Researcher: The target is a DUF177 domain-containing protein from Flavobacteriales: MSNRFQITDYDIVFSGLKEGEHNYIFNIRDTFLKNFSFNELKNVDIKVNSTFTKKNSLMKLNLKGKGSYKLTCDISNEEFSYKVNSELNYVIKFGENYNDDNDQYVIIPRNSYKFNVAKSIYEMIVLSIPQKRLHPGVIDGSLNSKTMKILNQLSPGSKKTLTDPRWNKLKDYL

The starting nanobody, numbered sequentially along its chain, is: QVQLVETGGGLVQPGGSLRLSCTASGFAKKVSVSTWYRQAPGKQRELVAVINIGQGKINYTDSVRGRFTISRDNTKNMVYLQMNSLKPEDTAVYYCNVVSTTSWGQGTQVTVSS

A model of the two together, with the target as the first chain:
């Protein structure tokens, strides 16, 4: 595992590849995201299995990311590990269109001999982050935290429930 | 061959709103993932918003979450960024990308200043 980010570690040099499938593994840590000035995740540990397919007139890239990172719960403010399992498919062409509504389409210059996958991996990881970030213990009621004790004290029948902004957040998730 | 054209920037006061638009001329394919990036003077280009229409996923950086909305109109091959409650820190050149990675348009300047 490299302690320094090197953008060239994410180059796929395709000009010398045989037709067919070629597999690459990328291990993604916090240092990767810092290179994109994205500091919103902690303890990132994602293995990206990529399959690059070289064909006669086009190339395809499949990215499968599995792993975890830490998020902060929107309700309880407790940190939790979030498991990630994401996939994106790309069609890579030299300036020509390919119609596949489910894939990311990439156009590269005709004289290209390589494709760098770092930006693609970054976008896949950002897309994997849930918009509603709830600690599992908030959902099943097992989280025993200071915030959850306050929310329990503000159950129906309490005057304080009308003004607590955390109660309003929980309503948005319901 | 593909040309990305960003429009809708301008000078606006703090708290104001702008709507950015992006077209990809010379491109007839519907794509699932579209993005907005921005670059402030002296800073690295940074992701602002991303949408995957095929998977129904949207995300934003924390600095703009709740204020900016990305959307896509596949019938017009258009990508939009609605920017509300603008702050001086949002001052940047904004770039779209609908075909990913190696080509950028000229961008559209957004300036938020009193």
């Amino acid at each position: 595992m490299s302690n320094r980010f090197q953008i060239t570690d994410y180059d796929i040099v395709f000009s010398g590849l045989k037709e067919g499938e070629h597999n690459y593994i990328f291990n993604i840590r916090d240092t990767f995201l810092k290179n994109f000035s994205f500091n919103e995740l902690k303890n990132v540990d994602i293995k990206v299995n990529s399959t690059f397919t070289k064909k006669n007139s086009l190339m395809k890239l499949n990215l499968k990311g599995k792993g975890s990172y830490k998020l902060t719960c929107d309700i309880s403010n407790e940190e939790f590990s979030y498991k990630v399992n994401s996939e994106l498919n790309y069609v890579i062409k030299f300036g020509e269109n390919y119609n596949d509504d489910n894939d990311q389409y990439v156009i590269i210059p005709r004289n290209s001999y390589k494709f760098n996958v770092a930006k693609s991996i970054y976008e896949m990881i950002v897309l994997s982050i849930p918009q509603k970030r709830l600690h599992p213990g908030v959902i099943d009621g097992s989280l025993n935290s200071k915030t959850m004790k306050i929310l329990n004290q503000l159950s129906p029948g309490s005057k304080k429930t009308l003004t607590d902004p955390r109660w309003n957040k929980l309503k948005d998730y319901l | 061959q593909v040309q990305l054209v960003e429009t809708g920037g301008g000078l606006v006061q703090p708290g104001g709103s702008l709507r950015l638009s992006c077209t990809a001329s010379g491109f007839a394919k519907k794509v699932s993932v579209s993005t907005w990036y921005r670059q402030a003077p002296g800073k690295q280009r940074e992701l602002v918003a991303v949408i995957n229409i095929g998977q129904g996923k949207i995300n934003y950086t924390d600095s703009v979450r709740g204020r900016f909305t990305i959307s896509r109109d596949n019938t017009k091959n258009m990508v939009y960024l609605q920017m509300n409650s603008l702050k001086p820190e949002d001052t940047a050149v904004y770039y779209c990308n609908v075909v990913s990675t190696t080509s950028w348009g000229q961008g559209t300047q957004v300036t938020v200043s009193s």

Modeller: All structures and changes in binding here are computed predictions, unconfirmed by measurement.

Researcher: The first trial is F27H+V99N. The binder's Phe27, in CDR1, rests against target Tyr105 and Ile107, while its Val99, in CDR3, grazes the same strand. Which better describes the variant: a stronger binder than the starting design, or a weaker one?

Modeller: A much weaker one, by prediction. No reliable pose emerges, so contacts cannot explain the loss, and neither replacement can be singled out. The starting design remains the incumbent, the base for each trial until something beats it.

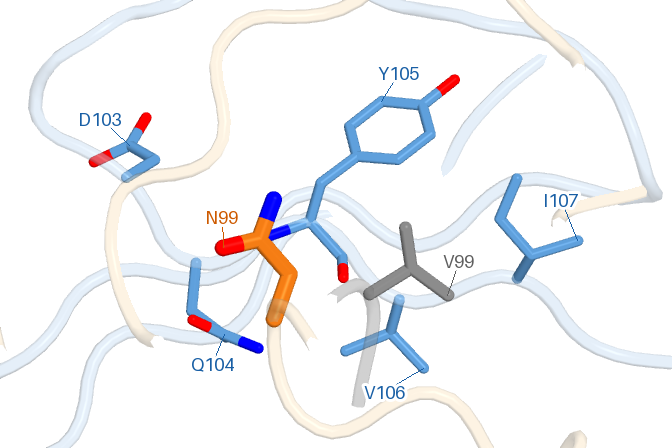
V99N is overlaid on the starting pose near target Tyr105 and Ile107, with the old side chain gray, the new one orange and target residues blue. Throughout, dashed lines are the polar contacts of just the one model drawn; the description keeps to bonds found in a majority of the models.

Researcher: In CDR2, Lys57 only brushes target Leu127. Is the K57R variant predicted to bind the target more strongly?

Modeller: Yes, it appears to bind more strongly. Arg57 settles against Leu127, probably because its broad, flat guanidinium group offers the leucine more surface while keeping the positive charge. K57R joins the incumbent.

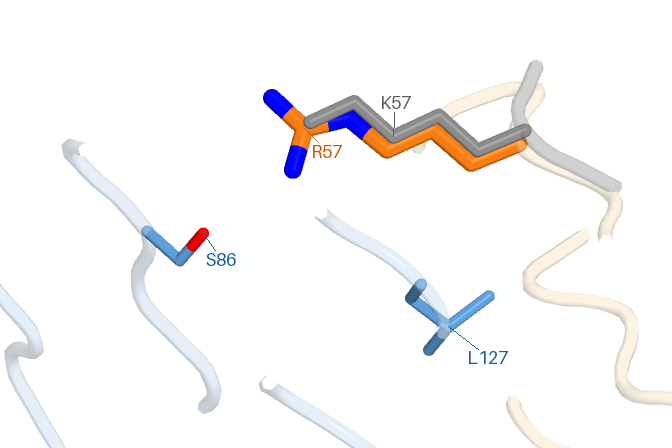
K57R is shown beside target Ser86 and Leu127.

Researcher: Ser100 in CDR3 lightly touches target Tyr90, Gln104 through Val106, Lys119 and Glu123. What happens to predicted binding in the S100I variant?

Modeller: It likely goes down sharply, and the binder's placement becomes uncertain. With the target's strands and helix so close, there may be too little room for a branched, nonpolar side chain. Ser100 stays.

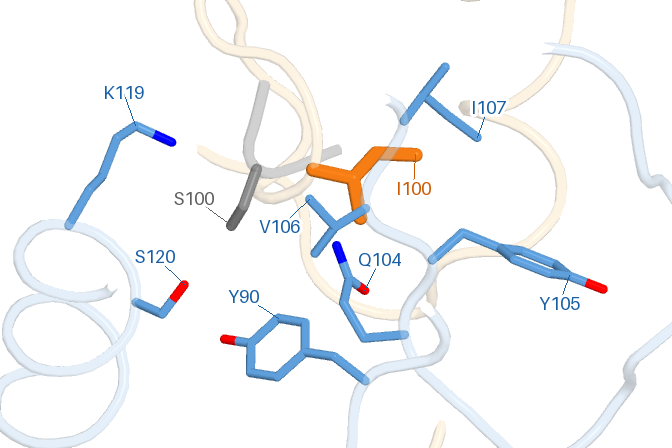
S100I is overlaid on the earlier pose among target Tyr90, Val106, Lys119 and Ser120.

Researcher: Next is A28L+I51Y. Ala28 in CDR1 has no steady target contact, and Ile51 in CDR2 just reaches target Leu127. Is this a stronger binder than the incumbent, or a weaker one?

Modeller: A far weaker one is predicted, with no dependable pose. Position 51 usually faces into a nanobody's core, so tyrosine might distort CDR2, although Leu28 could also contribute. Both are dropped.

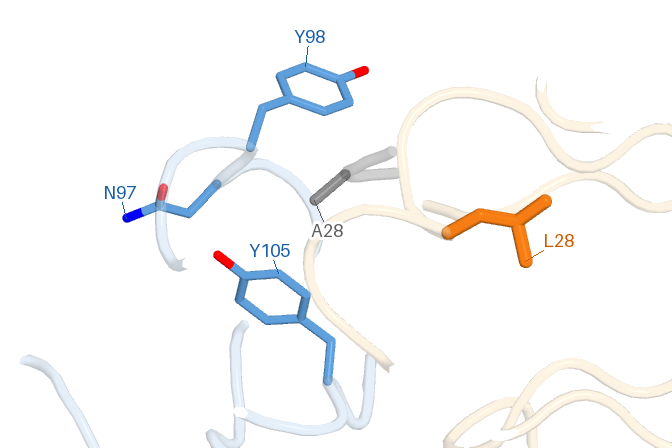
A28L is overlaid on the earlier pose near target Asn97, Tyr98 and Tyr105.

Researcher: Ser32 in CDR1 makes a backbone hydrogen bond to target Gln104. Is the S32N variant predicted to bind more strongly?

Modeller: No, it appears to bind much more weakly. Asn32 keeps that bond, but the pose shifts and the binder's Val2 loses contact with target Ile107. The larger side chain may alter how the loop sits against the target.

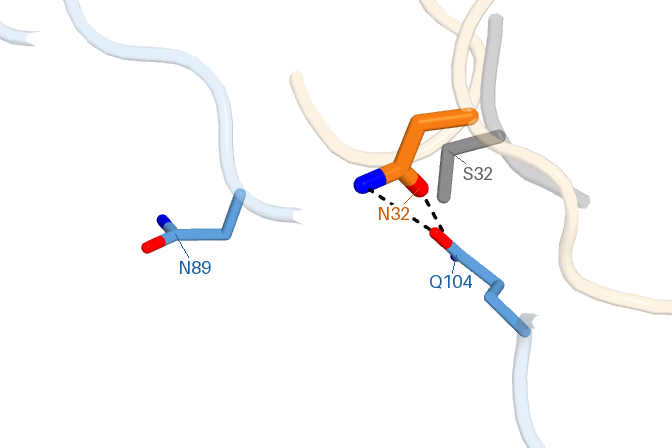
S32N is shown with target Asn89 and Gln104.

Researcher: Asn52 in CDR2 lies against target Leu127. What happens to binding in the N52L variant?

Modeller: It is predicted to fall steeply, and no convincing complex forms. Pairing leucine with leucine sounds attractive, but asparagine's polar amide may support the CDR2 turn in a way a hydrocarbon cannot.

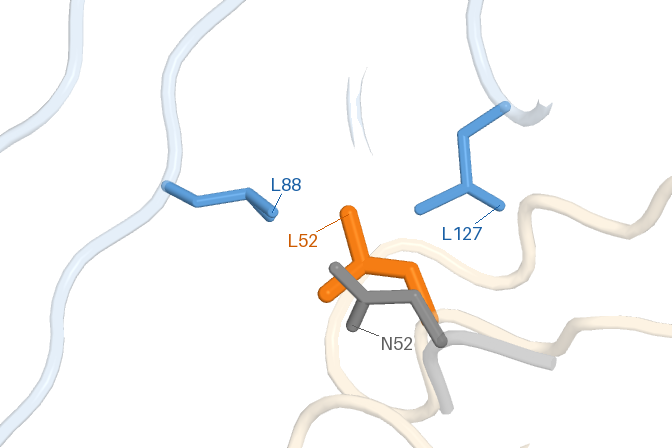
N52L is shown beside target Leu88 and Leu127.

Researcher: Lys29 in CDR1 skims target Tyr98. Which better describes the K29I variant: stronger than the incumbent, or weaker?

Modeller: Weaker, according to the prediction. Ile29 and the binder's Phe27 both gain contact with target Asn97, so the new contacts do not explain the decline. Lysine may simply suit this polar, acidic target loop better.

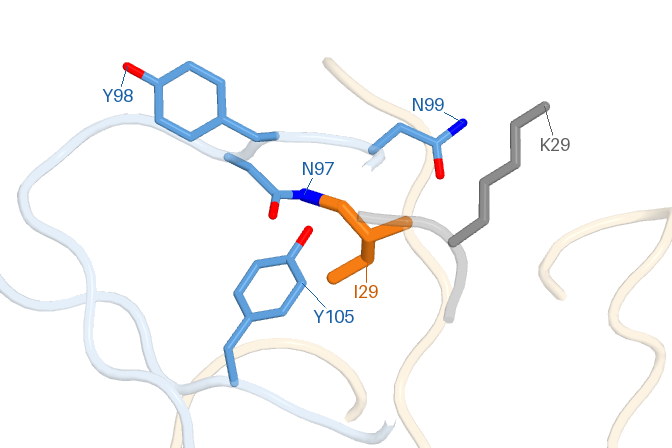
K29I is shown near target Asn97, Tyr98 and Asn99.

Researcher: Gly26 in CDR1 makes no lasting contact with the target. Is the G26R variant predicted to bind more strongly?

Modeller: No, it appears far weaker, with no well-defined placement. Glycine allows backbone angles that other residues resist, so arginine might reshape the start of CDR1.

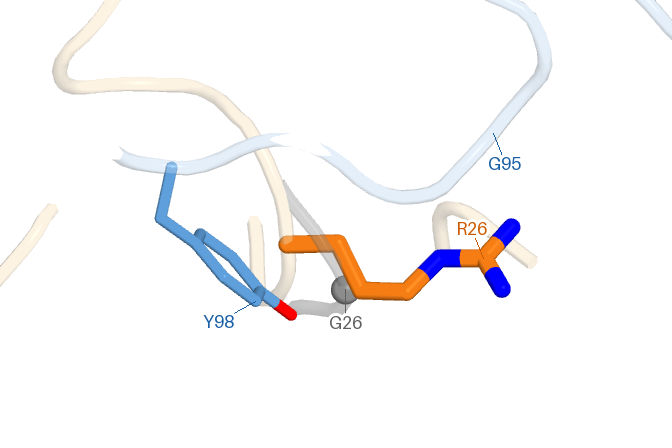
G26R is overlaid on the earlier pose near target Gly95 and Tyr98.

Researcher: In the incumbent's CDR3, Val99 leans on target Ile107, and Ser100 still lightly touches the nearby strands and helix. What happens to predicted binding with V99Y+S100K?

Modeller: It likely drops a long way, leaving the pose unresolved. Enlarging both residues may overcrowd this part of the interface. That would fit S100I, though the effects cannot be separated here.

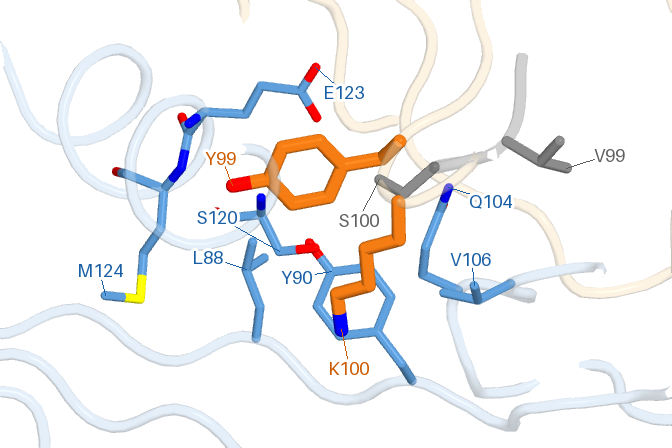
V99Y+S100K is overlaid on the earlier pose among target Tyr90, Val106, Ser120 and Glu123.

Researcher: Val50 in CDR2 sits against target Leu127. Is the V50Y variant a stronger binder than the incumbent, or a weaker one?

Modeller: A much weaker one is expected, and it cannot be placed reliably. Valine offers a compact nonpolar surface to the target helix, whereas a tyrosine ring probably needs more space than is available.

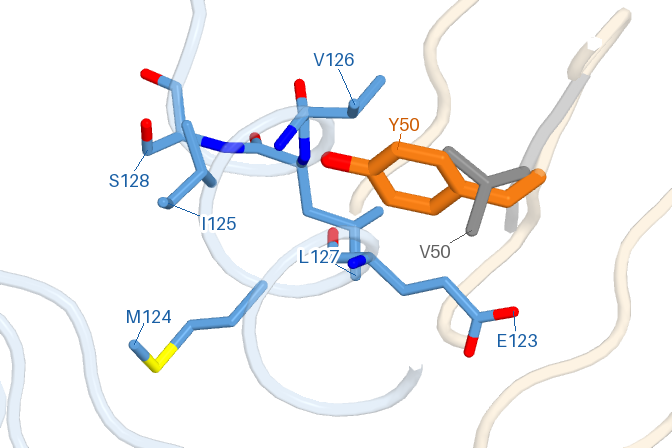
V50Y is overlaid on the earlier pose beside target Glu123, Val126 and Leu127.

Researcher: S32L+S100D replaces the binder serine whose backbone bonds to target Gln104 and the one bordering target Val106 and Glu123. Is it predicted to bind more strongly?

Modeller: No, it appears to bind far more weakly. Leu32 keeps the backbone bond and meets target Asn102 and Asp103, while Asp100 presses on Val106. These may be poor chemical matches: a greasy group against a polar loop, and a charge against a hydrocarbon. Both serines stay.

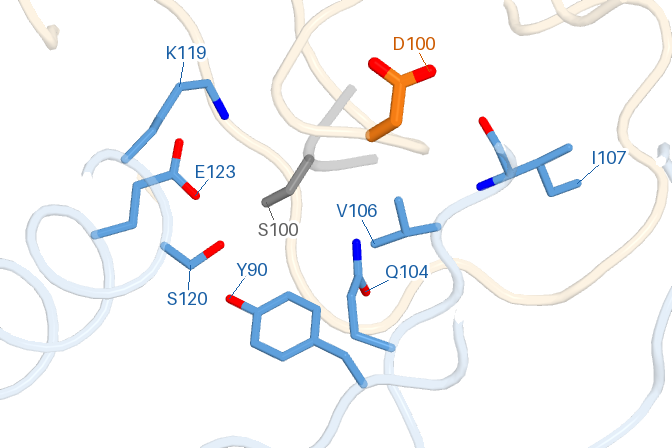
S100D is shown among target Tyr90, Val106, Lys119 and Glu123.

Researcher: The binder's Thr35, in CDR1, contacts target Glu123, and its Arg57 rests on target Leu127. What happens to binding with T35V+R57N?

Modeller: Predicted binding falls heavily, without a trustworthy pose. Valine removes a hydroxyl beside the glutamate, and asparagine may be too short to reach the leucine. Either could matter, and neither replacement is kept.

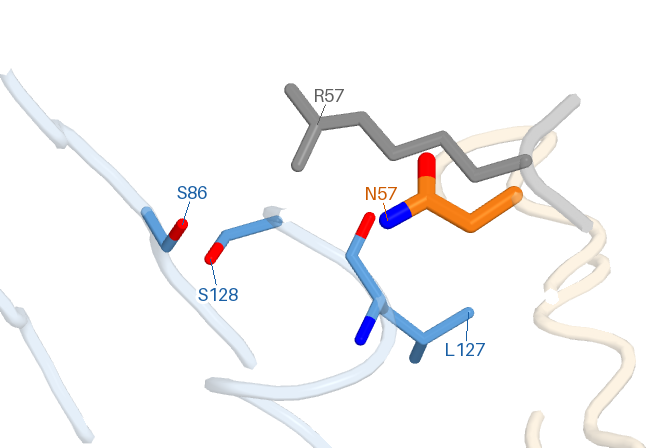
R57N is overlaid on the earlier pose near target Ser86, Leu127 and Ser128.

Researcher: Asn59 in CDR2 touches target Val126 and hydrogen-bonds to the target backbone at Val126 and Ile129. N59L+S100K changes it along with the lightly engaged CDR3 serine. Stronger than the incumbent, or weaker?

Modeller: Far weaker in the prediction, with no settled binding arrangement. Leucine's side chain cannot make those hydrogen bonds, but position 100 has also resisted larger residues, so the cause may lie with either.

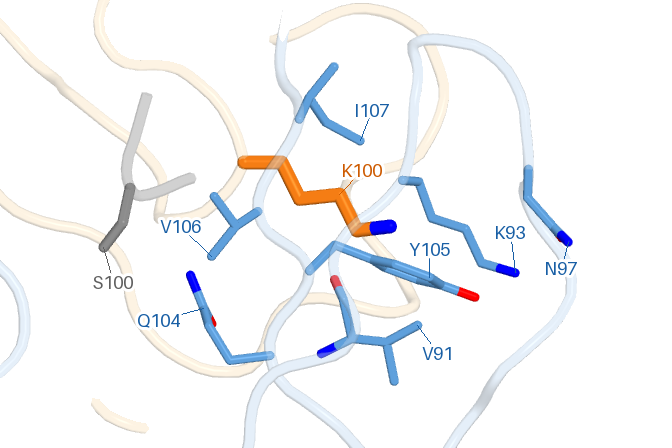
S100K is overlaid on the earlier pose near target Gln104, Tyr105 and Val106.

Researcher: Now F27H+V99N is applied to the incumbent carrying K57R. Here the binder's Phe27 only grazes target Ile107, while its Val99 sits against that residue. Is the variant predicted to bind more strongly?

Modeller: Yes, it appears to, and it becomes the incumbent. The binder's Asn99 meets target Tyr90 and hydrogen-bonds to the backbone of target Tyr105, while His27 brushes target Asn97, Tyr105 and Ile107. Elsewhere, binder Lys30 gains contact with target Asn102, binder Leu47 meets target Val126, and binder Arg65 hydrogen-bonds to target Gln131. Binder Val33 loses its backbone bond and packing with target Gln104.

An amide satisfying the strand's backbone is a plausible benefit, but neither replacement is tested alone. The same pair fares far worse without Arg57, and the contacts do not explain that reversal.

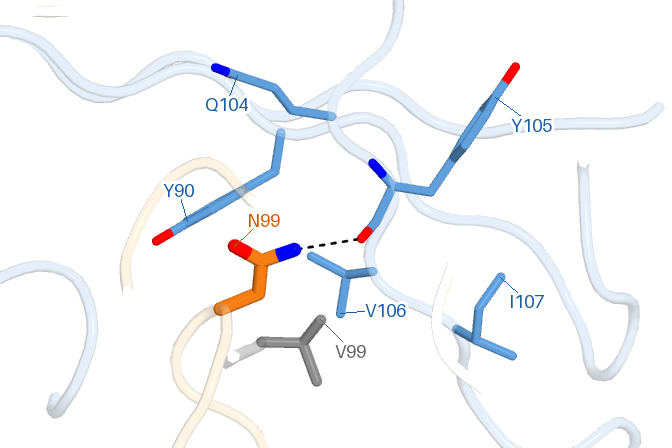
V99N is shown with target Tyr90, Tyr105 and Ile107.

Researcher: In this incumbent, Val33 of CDR1 nestles against target Leu88. What happens to predicted binding in the V33F variant?

Modeller: It likely goes down a great deal, and no clear pose is found. Phenylalanine keeps the nonpolar character, so its size or shape is the probable difficulty.

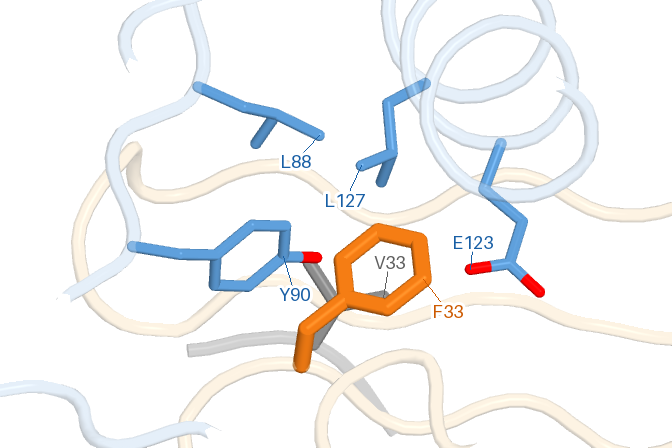
V33F is overlaid on the earlier pose among target Leu88, Tyr90, Glu123 and Leu127.

Researcher: The binder's Ala28 now contacts target Tyr105, and its Asn52 still meets target Leu127. Which better describes A28W+N52M: a stronger binder than the incumbent, or a weaker one?

Modeller: A much weaker one, as modelled, with its position in doubt. Tryptophan may crowd Tyr105, and methionine, like leucine earlier, removes the amide at position 52. Their separate effects are unknown.

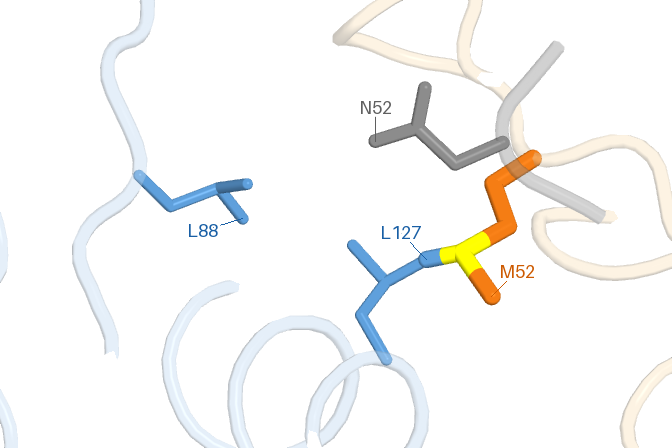
N52M is shown beside target Leu88 and Leu127.

Researcher: Ile51 in CDR2 has only a glancing contact with target Leu127. Is the I51T variant predicted to bind more strongly?

Modeller: No, it appears much weaker. Thr51 keeps that light touch, but the binder's Arg65 loses its hydrogen bond to target Gln131. Isoleucine may brace CDR2 from within, a role that neither small, polar threonine nor bulky tyrosine would fill well.

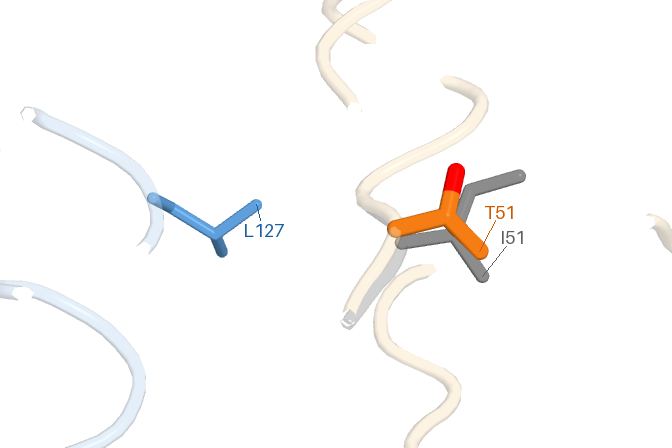
I51T is shown next to target Leu127.

Researcher: Which design comes out best overall?

Modeller: F27H+K57R+V99N, which is predicted to bind more strongly than the starting nanobody: QVQLVETGGGLVQPGGSLRLSCTASGHAKKVSVSTWYRQAPGKQRELVAVINIGQGRINYTDSVRGRFTISRDNTKNMVYLQMNSLKPEDTAVYYCNVNSTTSWGQGTQVTVSS

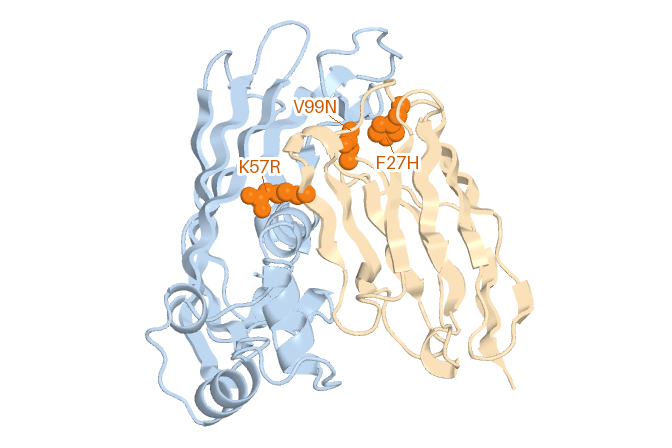
The whole final complex shows the target in pale blue and the binder in pale orange, with the side chains changed by F27H+K57R+V99N as orange spheres.

Researcher: What does this target want from a binder?

Modeller: The predictions favor close-fitting cover for its nonpolar patch at Leu88, Val126 and Leu127. The binder supplies compact valines at 33 and 50, along with Leu47, Asn52 and the long side chain of Arg57. Aromatic replacements for either valine fare badly.

Around that patch, they favor hydrogen-bonding groups. Binder Asn59 and Gln55 engage the target's backbone, and framework Tyr37, Gln44 and Arg65 bond to target Glu123, Ser37 and Gln131, respectively, though of these only Asn59 is varied. In CDR3, small Ser100 bonds to target Ser120 in the final model. Binder Asn99 reaches the backbone of target Tyr105, but is favored only in company with His27 and Arg57. Lysines at 29 and 30 suit the target's acidic loop, where Lys29 ends up in a salt bridge with target Asp101.

The predictions discourage enlarging the binder's Ser32 or Ser100, making its Lys29 or Asn52 hydrophobic, and treating its Gly26 or Ile51 as free to change just because they make little contact with the target.